A phenylalanine, set in a helix among charged neighbours, marked the site on cytidylate kinase from Saccharolobus islandicus that a nanobody was modelled against. Every structure and every effect on binding described here was computed, and none was measured.

Target sequence: MIIIISGPPGSGKTSVAIKLANELSYKFISAGKIFRDIAQKMGLDIINLNKVAESNFDIDKMVDKKIFEFILSEKNLIIESHIAGWLFREYTNIAIYLWAPLKIRANRIAIRDKISYDQAISQIIKREYMHYKRFNKFYGIDINDLSVFDLVINTSNVDVNNIVKLILTYLSSVSQNPQPLKEKDINDK

Starting nanobody sequence: EVQLVESGGGLVQPGRSLTLSCAASGFTVSTDLMGWYRQAPGKQRELVALIYDDITIYADSVKGRFTISRDNAKNSIYLQMNSLRPEDTALYYCAKLELPIEEDPDESNIYWGQGTQVTVSS

Predicted complex (target, then binder):
């Protein structure tokens, strides 16, 4: 089963995706990790990553092609990606969206990155604006359209372990063999 | 196992062209992220070009002059270097880049060839 975990920065999607992958014994991939790894191998520092993303869509294309290859080759996979829920929905069994209010996400990021709350707010607003422009321009995706997701969870007041339990309960409640919207095809790129 | 063998380096005059080749064994180049890097004397190794499927990326310093390509039948990648400049003088490495499949900071590697020397001088 191929499961997508999407959501904005600071939504808890990475922590949830890792724990869910461990509970299911599934392989785990992160679009953000792949992107940063390519950028580091290009000699770009992590601070300039958003500037690179604004001016060079080829890294985003490489990341997307690599994720698609994993979808085609892996039977049991957790994909953590901001946009994979829209981009790859047809090739996946379950899509889950995690979110929290900006204030809560900013506080989580400030603690994680050891920066001020005001710096975290500024970074989130800038990243989300750039993501909105880029994804709309490049893919025609409206990241405000949550209708593609099977489950939408507000992570504000629930810890990671209980979010994972909620997801596992959902998975057990759906059809025992949920199907992707479209059959996988090795030639469909 | 994974082996990368570069060839085609040499001494050339500025403005001339050179083609580097990298023969791969132990994996299929058509399904992997491949690249060329270079290391000038006293400098750190830097990216020159990447290829993945039909997507290519170039360093700004070589864009428009260098072309990376792949030959799946020969399991090889190439670097066509046109309009060579003295600052292109370096040891050039073929590389295979592994990308992470799990959230583990130590799981990604780069496999290197031995390198081939390119010297551009008048």
């Amino acid at each position: 089963m191929i499961i997508i975990i999407s959501g904005p920065p600071g939504s808890g999607k990475t922590s949830v995706a890792i724990k869910l992958a461990n509970e299911l014994s599934y392989k785990f991939i992160s679009a953000g990790k792949i992107f940063r790894d390519i950028a580091q191998k290009m000699g770009l520092d992590i601070i300039n990553l958003n500037k690179v993303a604004e001016s060079n869509f080829d890294i985003d294309k490489m990341v997307d092609k690599k994720i698609f290859e994993f979808i085609l080759s892996e039977k049991n996979l957790i994909i953590e990606s901001h946009i994979a829920g829209w981009l790859f929905r047809e090739y996946t069994n379950i899509a889950i969206y995690l979110w929290a209010p900006l204030k809560i996400r900013a506080n989580r990021i400030a603690i994680r990155d050891k920066i001020s709350y005001d710096q975290a707010i500024s970074q989130i607003i800038k990243r989300e604006y750039m993501h909105y422009k880029r994804f709309n321009k490049f893919y025609g995706i409206d990241i405000n359209d949550l209708s593609v997701f099977d489950l939408v969870i507000n992570t504000s007041n629930v810890d990671v372990n209980n979010i994972v339990k909620l997801i596992l309960t959902y998975l057990s409640s759906v059809s025992q063999n949920p199907q992707p919207l479209k059959e996988k095809d090795i030639n469909d790129k | 196992e994974v082996q990368l063998v570069e060839s085609g380096g040499g001494l050339v005059q500025p403005g001339r062209s050179l083609t580097l080749s990298c023969a791969a064994s132990g994996f299929t180049v058509s399904t992997d992220l491949m690249g060329w890097y270079r290391q000038a004397p006293g400098k750190q190794r830097e990216l020159v070009a990447l290829i993945y499927d039909d997507i290519t990326i170039y360093a700004d310093s070589v864009k428009g002059r260098f072309t990376i390509s792949r030959d799946n039948a020969k399991n090889s990648i190439y670097l066509q270097m046109n309009s060579l400049r003295p600052e292109d003088t370096a040891l050039y490495y073929c590389a295979k880049l592994e990308l992470p499949i799990e959230e583990d900071p130590d799981e990604s590697n780069i496999y290197w060839g031995q390198g081939t020397q390119v010297t551009v001088s008048s």

Residues were numbered sequentially along each chain, not by an antibody scheme. Each candidate was made from the best design so far, the incumbent, and compared with it.

The first candidate changed Ile101 to Val in the binder's CDR3, removing one methyl group. The starting design had no reliable placement on the target, so none of its residues had assignable contacts. The mutation was predicted to be tolerated, but it left the placement uncertain and was not kept.

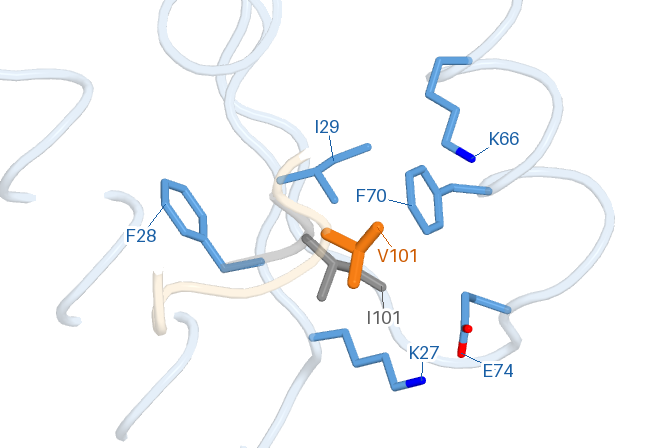
Ile101 to Val is shown with the old side chain in gray, the new one in orange and target residues, including Ile29 and Phe70, in blue. Dashes in these pictures mark polar contacts in a single prediction; only those that persist from model to model count as bonds in the text.

The next candidate combined Ile101 to Val with Asp32 to Glu in CDR1 and Pro105 to Glu in CDR3. The set was predicted to be harmless, without benefit. Lengthening one acid and replacing a rigid proline with another produced no defined interface, and the incumbent stood.

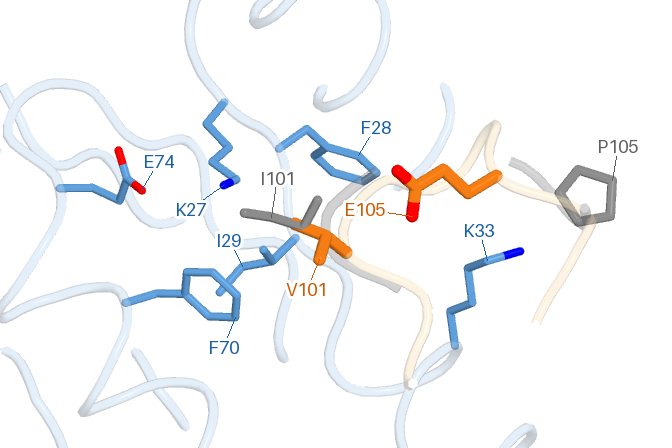
Ile101 to Val and Pro105 to Glu are shown with target Ile29, Lys33 and Phe70.

Ile101 to Tyr and Asn109 to Gln placed an aromatic ring and a longer amide in CDR3. Their predicted effect was negative, and both were dropped. The ring may have been too bulky, but the complex remained ill defined and neither mutation was tested alone.

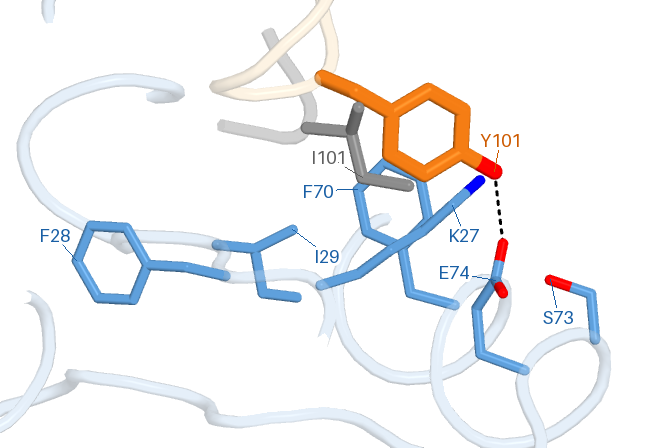
Ile101 to Tyr is shown with target Phe28, Ile29 and Phe70.

Ile57 to Asn in CDR2 was tried with Glu98 to Tyr and Leu99 to His in CDR3. This candidate was predicted to impair binding and was discarded. No dependable contacts explained the result, although making two aliphatic side chains polar could have removed useful hydrophobic surface.

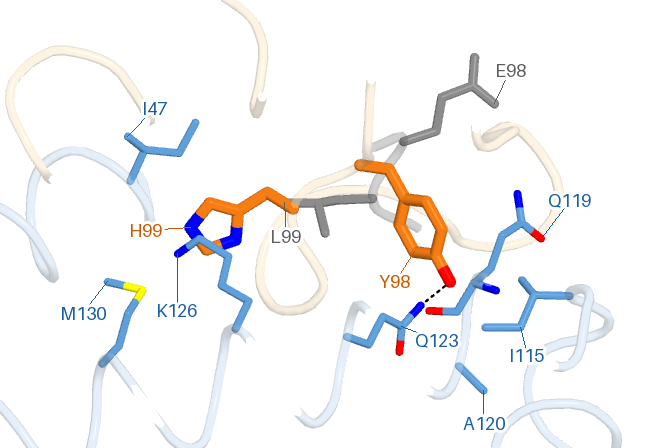
Glu98 to Tyr and Leu99 to His are shown with target Gln119, Gln123 and Lys126, the old binder laid onto the new pose.

Tyr52 to Trp in CDR2 was then paired with Ile101 to Val. The pair was predicted to be damaging and was not retained. Because the valine alone had been neutral, the larger ring or lost hydroxyl at position 52 was the likelier cause, though no trustworthy geometry supported either explanation.

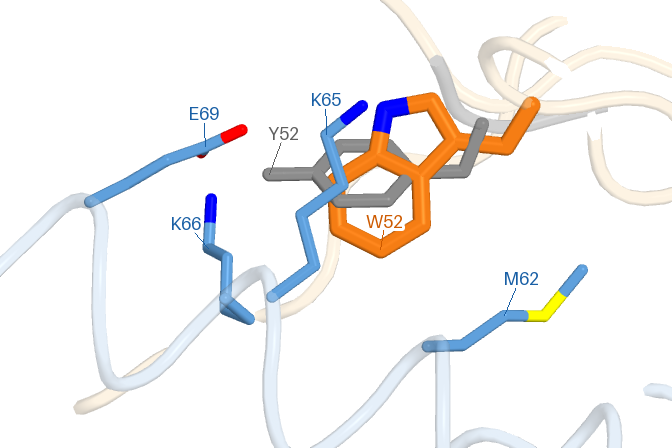
Tyr52 to Trp is shown with target Met62, Lys65, Lys66 and Glu69.

Glu107 to Pro removed a charge from CDR3 and constrained its backbone. It was predicted to be harmful, so the glutamate stayed. With the binder still unplaced, the effects of charge and loop shape could not be separated.

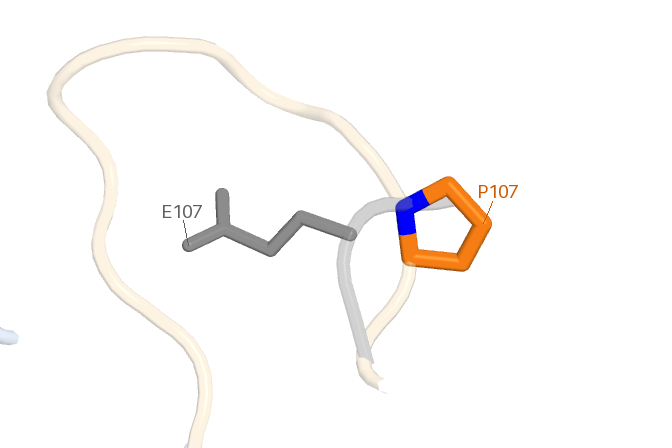
Glu107 to Pro is shown with no target residue close enough to draw.

Asp106 to Pro made a similar exchange one residue earlier. Its predicted effect was neutral, and the incumbent was unchanged. The loop apparently accepted a proline here, but no clear binding mode emerged.

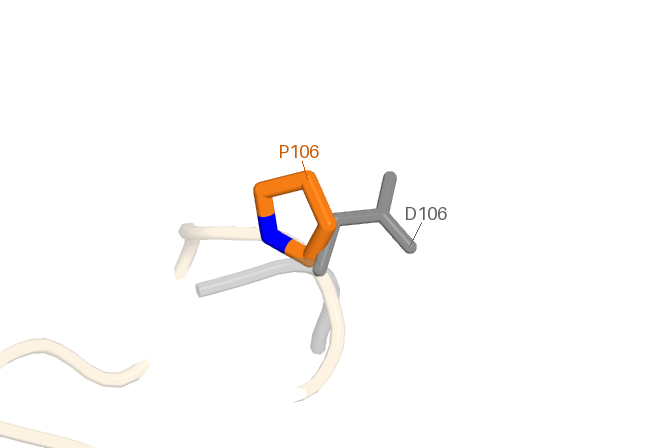
Asp106 to Pro is shown with no target residue in drawing range.

Ile55 to Glu replaced a branched hydrocarbon in CDR2 with an acid. The mutation was predicted to impair binding and was set aside. This suggested a preference for a nonpolar side chain, although there were no reliable contacts to confirm it.

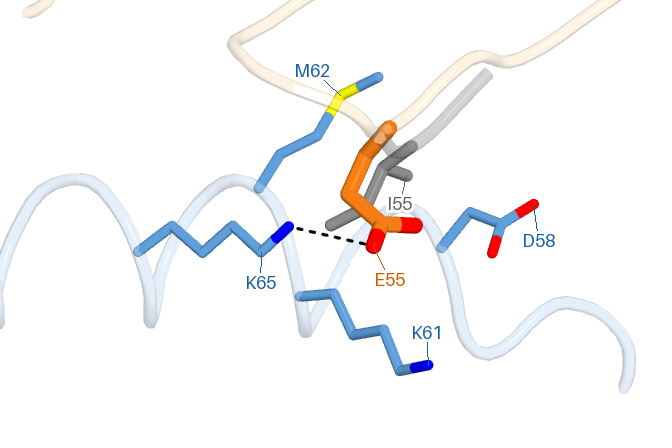
Ile55 to Glu is shown with target Asp58, Lys61, Met62 and Lys65.

Pro105 to Tyr exchanged a CDR3 proline for a large aromatic residue. The predicted effect was negative, and the proline remained. The placement was again uncertain, but glutamate had been accepted here in a combination, so the tyrosine seemed more at fault than the loss of proline.

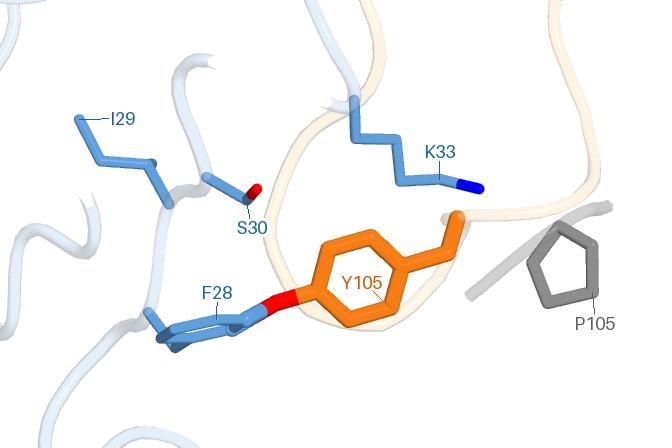
Pro105 to Tyr is shown with target Phe28, Ile29, Ser30 and Lys33.

Pro100 to Ala, Ile101 to Val and Ser108 to Gly each made a CDR3 residue smaller, at positions with no assignable contacts. Together they were predicted to improve binding greatly, and the candidate became the incumbent. The binder now took up a defined position. Its Ala100 lay against target Asp37 and hydrogen bonded to it through the backbone, Val101 nestled against target Ile29 and Phe70, and the Gly108 backbone bonded to target Lys41.

Replacing proline frees a backbone NH, and glycine permits turns that other residues disfavor, so the loop may have become able to fit its main chain to the target helix. The valine had been insufficient alone, and no single mutation could be credited.

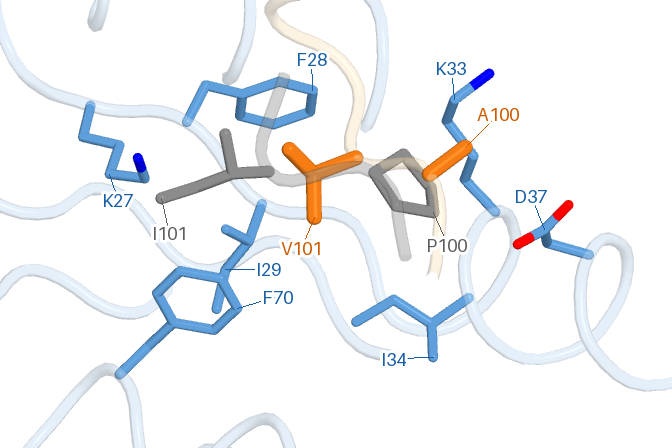
Pro100 to Ala and Ile101 to Val are shown with target Ile29, Lys33, Asp37 and Phe70.

On this background, Asp32 to Glu was combined with Asp106 to Pro. Neither aspartate had touched the target consistently. The pair was predicted to be advantageous, and both were carried forward. Glu32 still had no stable partner, whereas the Pro106 backbone hydrogen bonded to target Lys33. Nearby, binder Glu107 gained packing and a hydrogen bond with target Gln40, and the Gly108 backbone added a bond to target Asp37.

The proline may have steadied the loop in its bound shape, although a contribution from Glu32 was not excluded. Both mutations had appeared in neutral candidates earlier, which suggested that the benefit required an already seated loop.

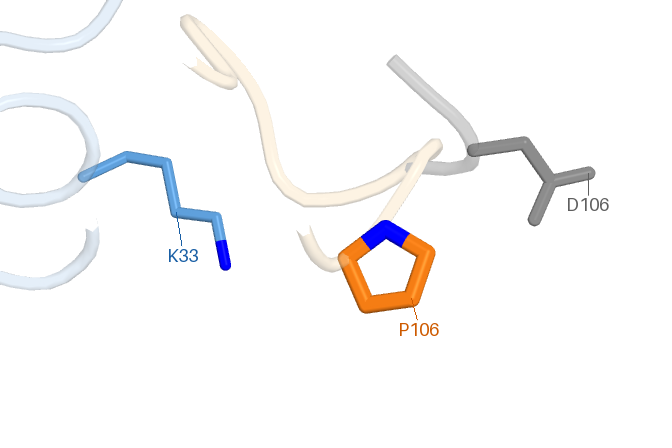
Asp106 to Pro is shown with target Lys33, the old binder laid onto the new pose.

Ala100 to Val and Pro105 to Gln came next. The alanine had rested against target Lys33 and Asp37, with a backbone bond to the latter, while the proline only grazed Lys33. The mutations were predicted to be tolerated and were not adopted. Val100 kept the bond but no longer packed against Asp37, and the backbone bond to Lys33 passed from binder Pro106 to Gln105. Gains at target Lys65 and Lys66, including a salt bridge from binder Asp54 to Lys65, may have been offset by losses at target Phe28 and Gln40.

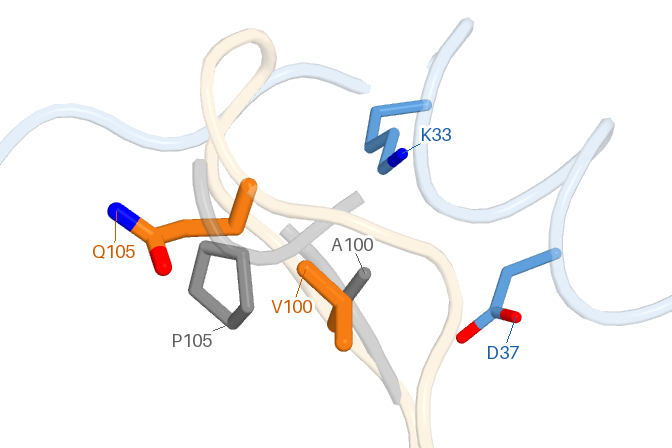
Ala100 to Val and Pro105 to Gln are shown with target Lys33 and Asp37.

Another candidate changed Asp53 to Gly in CDR2, with Glu103 to Pro and Glu107 to Pro in CDR3. Asp53 and Glu103 had formed salt bridges with target Lys65 and Arg36, respectively, and Glu107 had hydrogen bonded to target Gln40. The set was predicted to be probably harmful, and the incumbent was retained. Those polar interactions disappeared, as did the bond from binder Pro106 to target Lys33. New packing, including Pro103 against target Phe28, seemingly did not make up for removing acids from a basic surface, but the cost could not be assigned to one position.

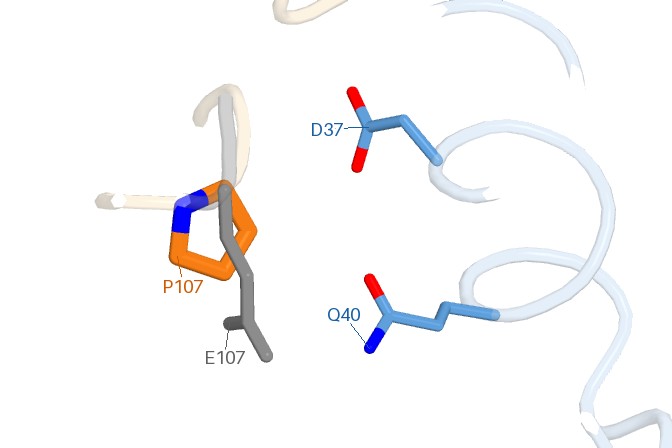
Glu107 to Pro is shown with target Asp37 and Gln40.

Pro105 to Glu was then tested alone, replacing a residue that only brushed target Lys33. It was predicted to be slightly helpful and entered the incumbent. The Glu105 backbone took over the bond to Lys33 from Pro106. Binder Glu103 gained contact with target Thr14 and a hydrogen bond to target Ser30, but also approached the like charge of target Glu80.

The same transfer of the Lys33 bond had accompanied Gln105 without net benefit. The small gain might therefore have come from the added negative charge near a lysine, or from the repositioned Glu103.

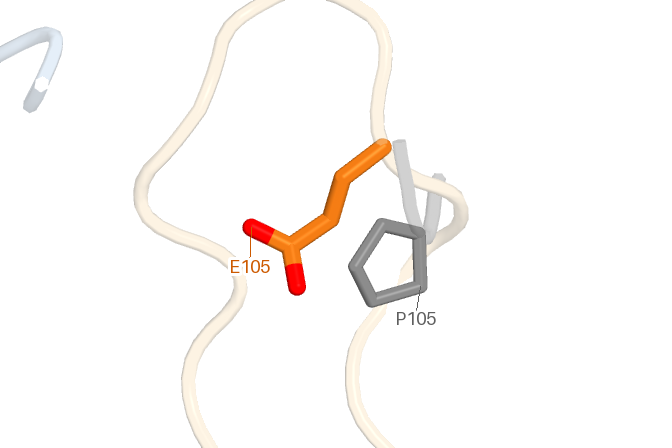
Pro105 to Glu is shown with no target residue near enough to draw.

Glu107 to Pro and Asn109 to Pro introduced further backbone constraints into CDR3. The glutamate had leaned on target Gln40, and the asparagine had scarcely reached target Lys41. The predicted effect was neutral, and neither was kept. Both prolines reproduced the old contacts, suggesting that neither original side chain was essential in this setting. Elsewhere, binder Asp53 gained a salt bridge to target Lys189 and binder Leu99 met Lys41, while binder Leu50 lost contact with target Met42.

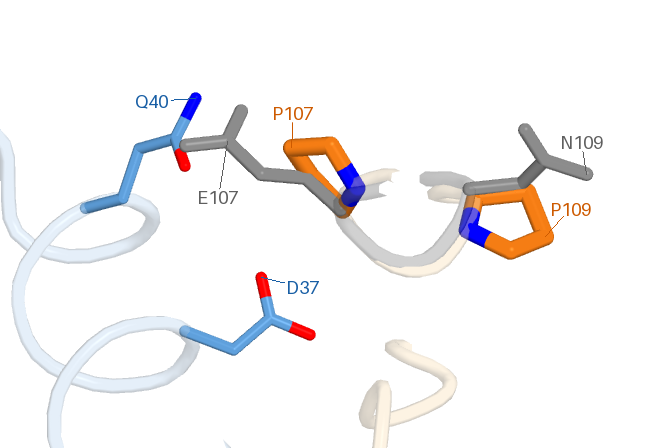
Glu107 to Pro and Asn109 to Pro are shown with target Asp37 and Gln40.

Asp104 to Asn neutralized a CDR3 residue that had no persistent target contact. It was predicted to be harmless but was not carried forward. Asn104 made only glancing contact with target Ile18, consistent with a peripheral position. Binder Asp53 again paired with target Lys189, once more without evident benefit.

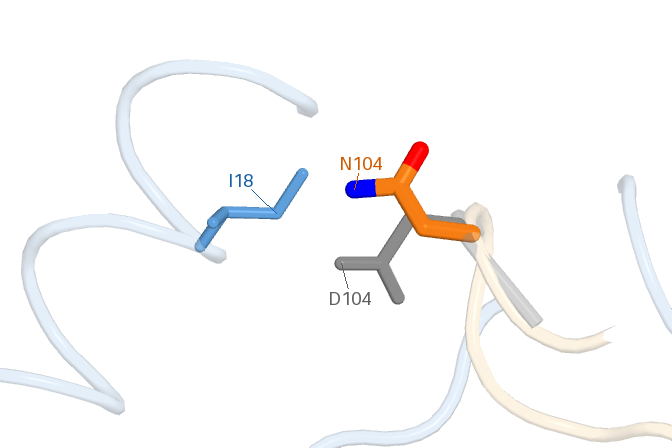
Asp104 to Asn is shown with target Ile18.

The best design overall carried Asp32 to Glu, Pro100 to Ala, Ile101 to Val, Pro105 to Glu, Asp106 to Pro and Ser108 to Gly. It was predicted to bind far better than the start, through a confidently modelled interface.

Final nanobody sequence: EVQLVESGGGLVQPGRSLTLSCAASGFTVSTELMGWYRQAPGKQRELVALIYDDITIYADSVKGRFTISRDNAKNSIYLQMNSLRPEDTALYYCAKLELAVEEDEPEGNIYWGQGTQVTVSS

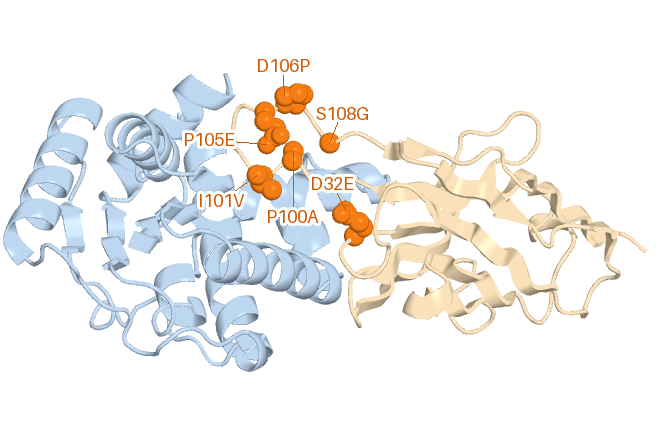
The whole final complex is shown with the target in pale blue, the binder in pale orange and the side chains that differ from the start as orange spheres.

The predictions favored, above all, a CDR3 whose backbone could hydrogen bond to target Lys33, Asp37 and Lys41. This came with a small non-proline residue at binder position 100, glycine at 108 and proline at 106, with a slight further gain from glutamate at 105. A compact aliphatic residue at 101 suited target Ile29, Ile34 and Phe70, while its backbone paired with that of target Ser30.

The favored design also covered a second hydrophobic patch, with binder Leu33, Tyr52, Ile55 and Ile57 on target Met62, and binder Leu47, Leu50 and Ile57 on target Met42. Binder Tyr52 hydrogen bonded to target Glu69, and framework Tyr37 to the backbone of target Lys41. Acids at binder positions 53, 102 and 103 complemented target Lys65, Lys27 and Arg36, respectively.

The predictions argued against glutamate at 55 and tyrosine at 105 and, from combined mutations only, against tryptophan at 52, tyrosine at 101 and polar residues at 57 and 99, all tested before the binder had a defined position. Removing the acids at 53, 103 and 107 together was probably unfavorable. Proline at 107 depended on context, being predicted to be damaging in the starting design but tolerated alongside Pro109 once the loop was seated.